# Nanobody design against a Thermoleophilia antibiotic biosynthesis monooxygenase

Target sequence: MAETVVVAVFNTKEGKEEALAEGLRNATEQTHKEEGCLLYALHRDVQEPTRFALIERWRSREDLDAHLQQPYITALGEIAGEILADPPQVHIMEPAPAGDAAKGALSGS

Starting nanobody: QVQLVESGGGLVQAGGSLRLSCAASGSIGIIQSVGWYRQAPGKERELVAAIYIPNYIKYADSVKGRFTISRDNAKNTVYLQMNSLKPEDTAVYYCNFQVVVDVDGRDREYDYWGKGTPVTVSS

The site on this monooxygenase is largely nonpolar, with charges at one side. Binder Ile30 in CDR1 rests on target Arg61, Leu64 and Ile92. CDR2 runs from binder Tyr52 to Tyr56 across the target's helical Leu68 and Ile73, strand residue Val90, and the loop from Leu84 to Pro88. In CDR3, binder Arg106 and Asp107 form salt bridges with target Glu94 and Arg61, respectively.

Numbering is sequential along each chain. All structures and binding outcomes here are computed, not measured.

1. G29R with D107L weakens predicted affinity. Binder Gly29 has no stable partner, while Asp107 pairs with target Arg61. The mutant cannot be placed reliably, but removing an acid and adding a base plausibly suits that arginine poorly.

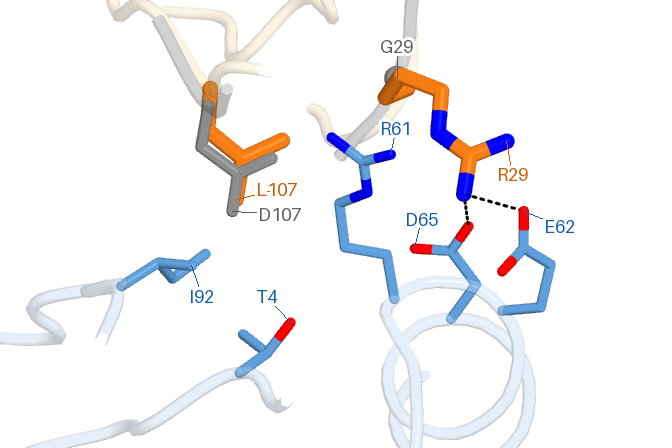
G29R and D107L near target Arg61, Glu62 and Asp65, with old side chains gray, new ones orange and target residues blue. The close-ups each come from a single predicted structure, whose polar contacts are dashed; the discussion ignores those that don't recur across predictions.

2. Basically, Q32M with P54L pushes predicted binding upward. Binder residue 32 trades a hydrogen bond to the backbone of target Val90 for packing against that valine. Where Pro54 meets target Ile73, leucine reaches target Phe10 and Pro88. Both replacements put nonpolar side chains on nonpolar surface, so either may help, and both enter the working design.

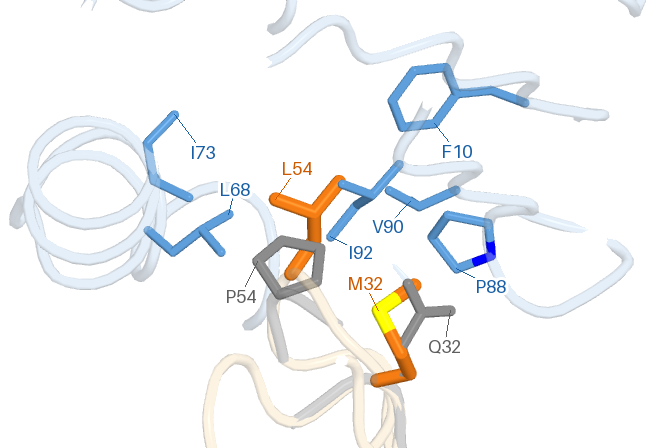
Q32M and P54L with target Phe10, Ile73, Pro88 and Val90.

3. The I53V, Y56G mutant is predicted to bind far worse than the working design. Binder Ile53 lies against target Leu68 and Val90, and Tyr56 covers target Ala80, Leu84 and Asp86 through Pro88. No dependable pose remains, probably because so much packing surface is gone.

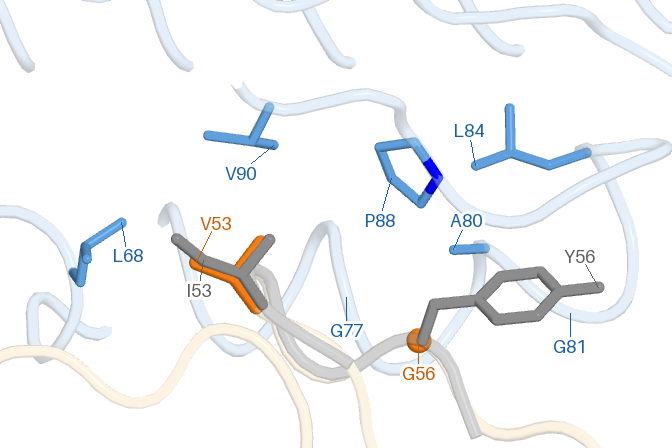
I53V and Y56G with target Leu68, Ala80, Leu84 and Val90.

4. The combination of I53V, L54G and R106L impairs modelled binding. Binder Val53 still meets target Leu68 and Val90, but Gly54 gives up target Phe10 and Pro88, and Leu106 cannot form the salt bridge to target Glu94. Binder Asp107 also ends up close to that like-charged glutamate. Since valine keeps its contacts here, the previous mutant's lost pose more likely reflects the missing tyrosine.

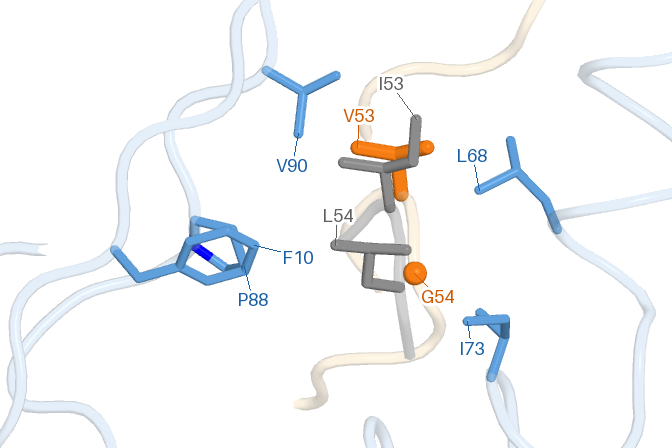
I53V and L54G with target Phe10, Leu68, Pro88 and Val90.

5. Now take I53D with Y56F: predicted binding is far worse, with no trustworthy pose. Aspartate would put a charge against target Leu68 and Val90, which is likely costly. Phenylalanine keeps the ring that lies along the target loop but lacks the hydroxyl, and the two effects cannot be separated.

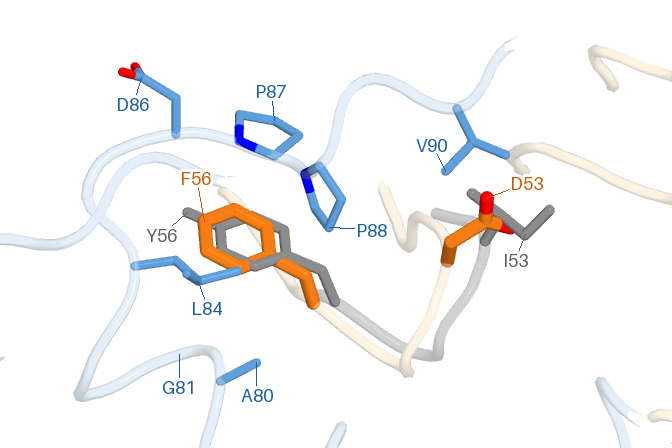
I53D and Y56F with target Leu84, Pro87, Pro88 and Val90.

6. I53T with Y56V greatly weakens predicted affinity, again leaving the placement uncertain. Threonine brings a hydroxyl to isoleucine's nonpolar seat, and valine is probably too short to span the target loop as tyrosine does.

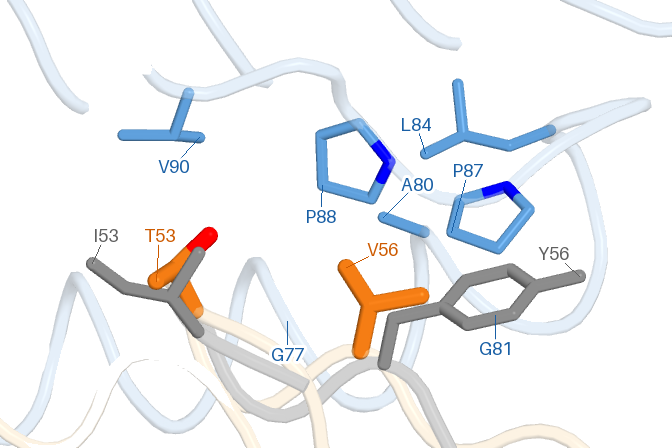
I53T and Y56V with target Ala80, Leu84, Pro88 and Val90.

7. L54N with D107Y pushes predicted binding sharply downward. Binder Asn54 keeps target Pro88 but loses Phe10. Binder Tyr107 hydrogen-bonds to target Thr4 and packs against it, Arg61 and Ile92, at the price of the salt bridge. Binder Ile30 also leaves target Leu64, and binder Val100 loses its backbone hydrogen bond to target Arg61. The new contacts apparently do not repay these losses.

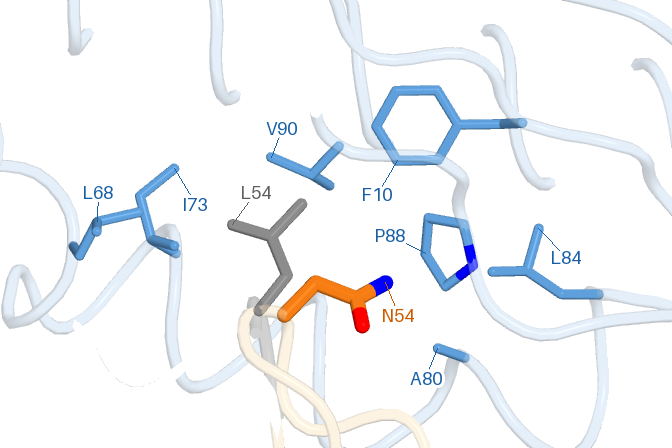
L54N with target Phe10, Leu68 and Pro88.

8. According to the prediction, the G29N, N55K, G105W mutant binds worse than the working design. Binder Lys55 rests on target Thr74, as Asn55 does in the working design, and the other two replacements only graze the target. The Val100 hydrogen bond to target Arg61 disappears, but otherwise the contacts explain little.

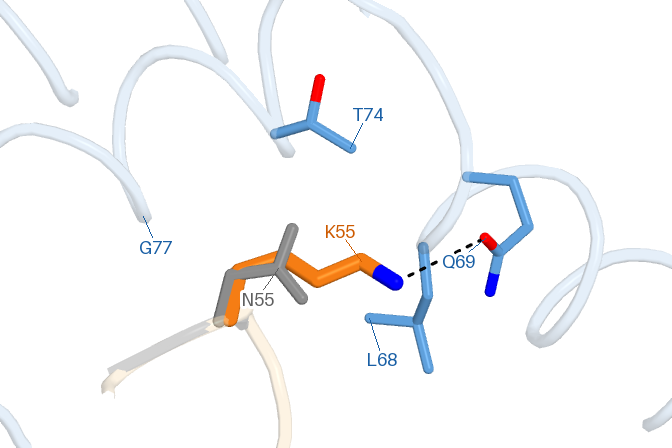
N55K with target Gln69, Thr74 and Gly77.

9. Pairing G29K with I53F severely impairs modelled binding. Binder Phe53 adds target Leu64 and Ile92 to isoleucine's contacts, while Lys29 loses glycine's faint touch on target Arg61 and the binder's Val100 hydrogen bond goes again. The ring may be too bulky, or the lysine may be repelled by the arginine.

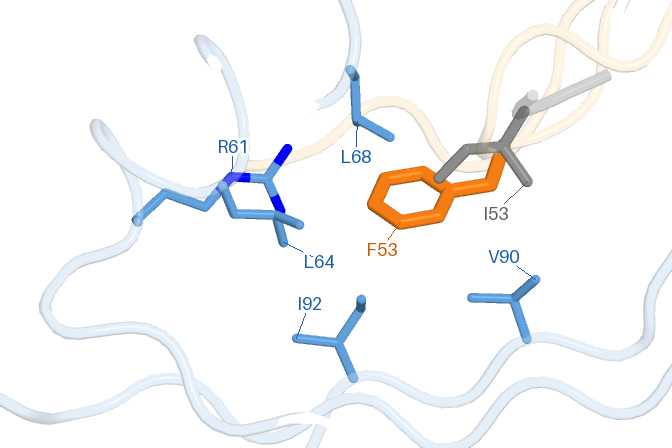
I53F with target Leu64, Leu68, Val90 and Ile92.

10. Here is M32L with G105N: predicted binding is about the same, and the working design stays. Binder Leu32 only brushes target Val90 and Ile92, whereas methionine packs against Val90, suggesting some tolerance here. Binder residue 105 remains at the fringe of target Glu94.

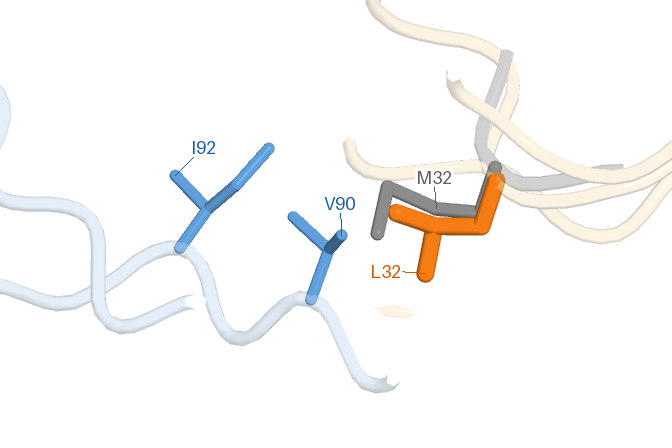
M32L with target Val90 and Ile92.

11. M32F with Y56W weakens predicted affinity. Binder residue 32 shifts from target Val90 to Ile92, while Trp56 keeps tyrosine's partners and adds target Gly81. The loop can apparently accommodate a larger ring, but the contacts do not show which replacement carries the cost.

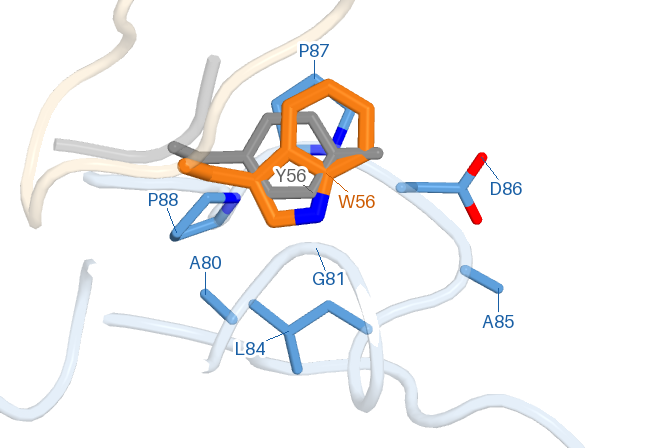
Y56W with target Ala80, Gly81 and Leu84 through Pro88.

12. Basically, L54K with D102W pushes predicted binding downward. Binder Lys54 leaves target Phe10 and Pro88 for Leu68 and a salt bridge with target Glu56. Binder Trp102 lies on target Met1, Ala2 and Arg61, where aspartate only skims Arg61. The binder also loses its Arg106 salt bridge and Val100 hydrogen bond, so the exchange seems a poor one.

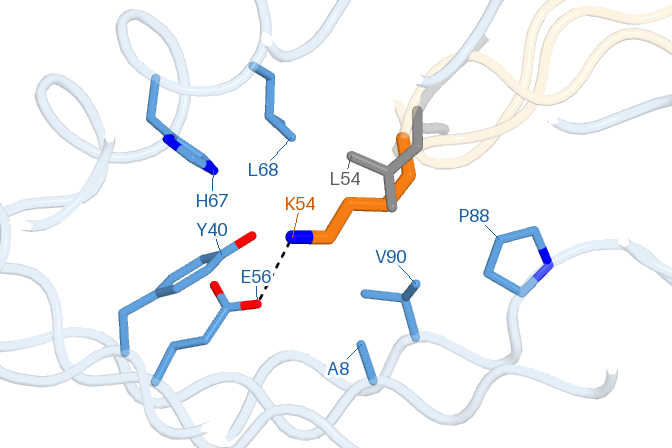
L54K with target Glu56, Leu68 and Pro88.

13. The Y52W, I53L, L54A mutant is predicted to bind far worse than the working design, and it finds no reliable orientation. The original residues cover target Pro87, Leu68, Val90, Phe10 and Pro88. All the replacements are hydrophobic, which suggests that CDR2 depends on shape as well as nonpolar character.

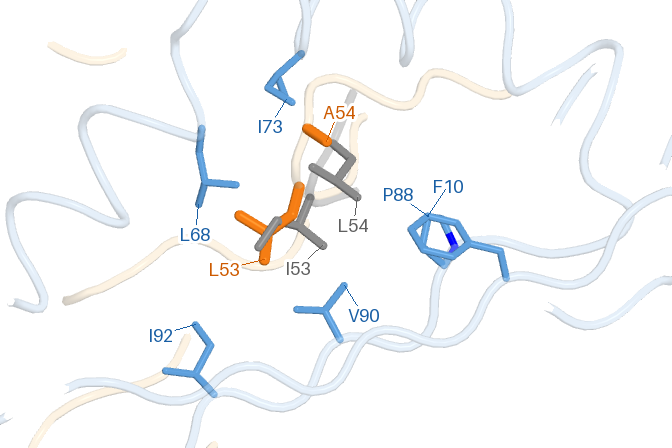
I53L and L54A with target Phe10, Leu68, Pro88 and Val90.

14. Combining I30D with Y56N badly impairs modelled binding and leaves no credible pose. Binder Ile30 packs against target Arg61, Leu64 and Ile92, and Tyr56 against the target loop. Small polar groups probably undermine both patches, even though aspartate could in principle pair with the arginine.

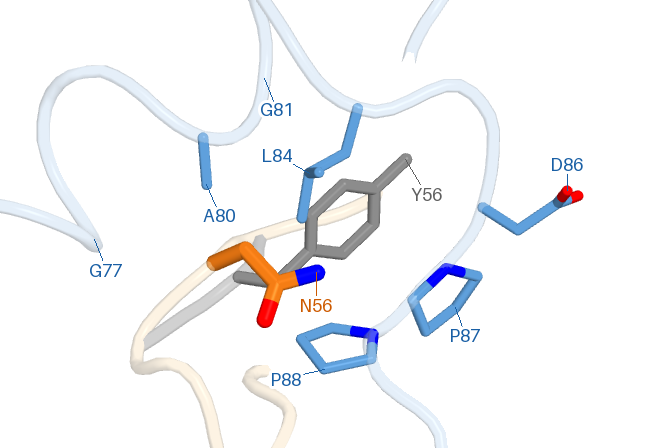
Y56N, laid onto the earlier design's pose, with target Ala80, Leu84 and Pro88.

15. Consider I30V with Y52I: predicted binding is worse. Binder Val30 holds target Arg61 and Ile92 but no longer reaches Leu64, while Ile52 still meets target Pro87. Either the shorter reach or the loss of an aromatic ring against proline could be responsible.

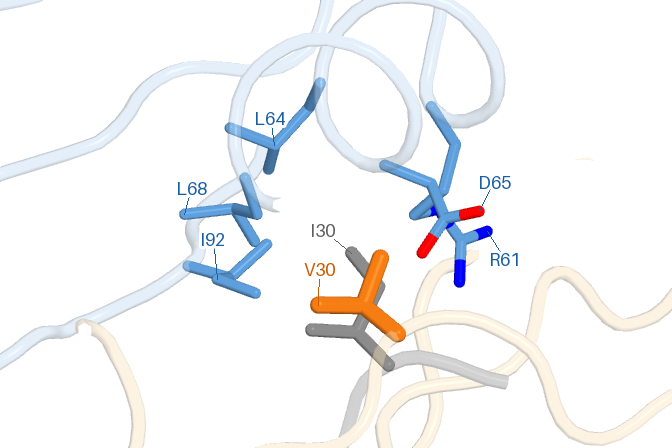
I30V with target Arg61, Leu64 and Ile92.

16. G29S, N55G and Q98D together improve predicted affinity, and all enter the working design. Binder Ser29 packs against target Arg61 and hydrogen-bonds to it, where glycine hardly reaches. Binder Gly55 leaves target Thr74 and just grazes Gly77, and residue 98 has no stable contact before or after. The serine is the most visible explanation, though it is not tested alone. The gain comes despite binder Ile30 losing target Ile92 and Val100 losing its hydrogen bond, so that bond appears dispensable.

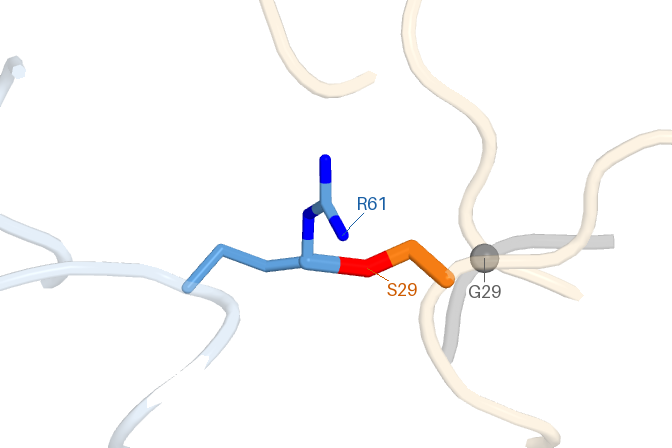
G29S with target Arg61.

17. According to the prediction, the S29A, E109Q mutant binds better than the working design, and it takes over. Binder Ala29 keeps the packing on target Arg61 without the hydrogen bond, suggesting that a small side chain matters more than the hydroxyl. Binder residue 109 makes no lasting contact either way, although removing its charge may contribute.

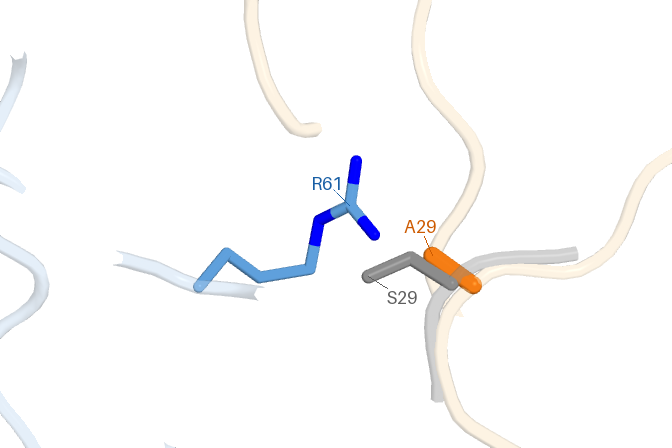
S29A with target Arg61.

18. A29G with L54F impairs modelled binding. Binder Gly29 only skims target Arg61 and Asp65, while Phe54 keeps target Phe10 and Pro88 and adds Leu68, Ile73 and Val90. The missing methyl may outweigh the wider contact, or the ring may crowd the site.

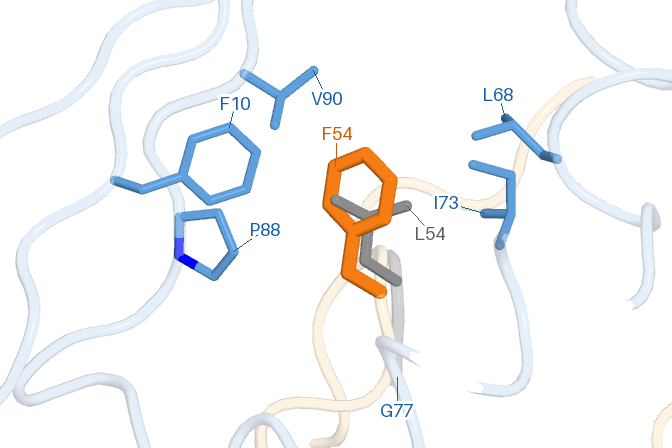
L54F with target Phe10, Leu68, Ile73, Pro88 and Val90.

The best design overall is mutant 17, which carries G29A, Q32M, P54L, N55G, Q98D and E109Q. It is predicted to bind far better than the start, with a confidently modelled interface.

Final nanobody: QVQLVESGGGLVQAGGSLRLSCAASGSIAIIMSVGWYRQAPGKERELVAAIYILGYIKYADSVKGRFTISRDNAKNTVYLQMNSLKPEDTAVYYCNFDVVVDVDGRDRQYDYWGKGTPVTVSS

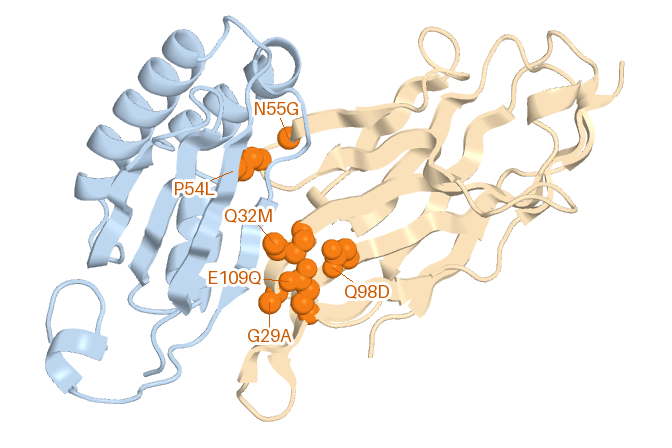
The whole final complex, with the target pale blue, the binder pale orange and side chains that differ from the start as orange spheres.

Against this target, the predictions favor a closely fitted nonpolar CDR2. Binder Tyr52 sits on target Pro87, Ile53 on target Leu68 and Val90, and Leu54 on target Phe10 and Pro88. Binder Tyr56 lies along the target loop and, in the final model, hydrogen-bonds to the backbone of target Ala85. In CDR1 they favor a small side chain at 29 against target Arg61, isoleucine at 30 reaching target Leu64, and methionine or perhaps leucine at 32 beside target Val90 and Ile92. In CDR3 they favor keeping Arg106 and Asp107 opposite target Glu94 and Arg61.

The predictions disfavor a positive charge at binder position 29, polar or shortened side chains at 30, 53 and 54, and replacing Tyr56. Larger rings at 53, 54 and 56 touch more of the target, yet they appear only in mutants with weaker predicted binding. Because every mutant combines replacements, these preferences for single positions remain inferences.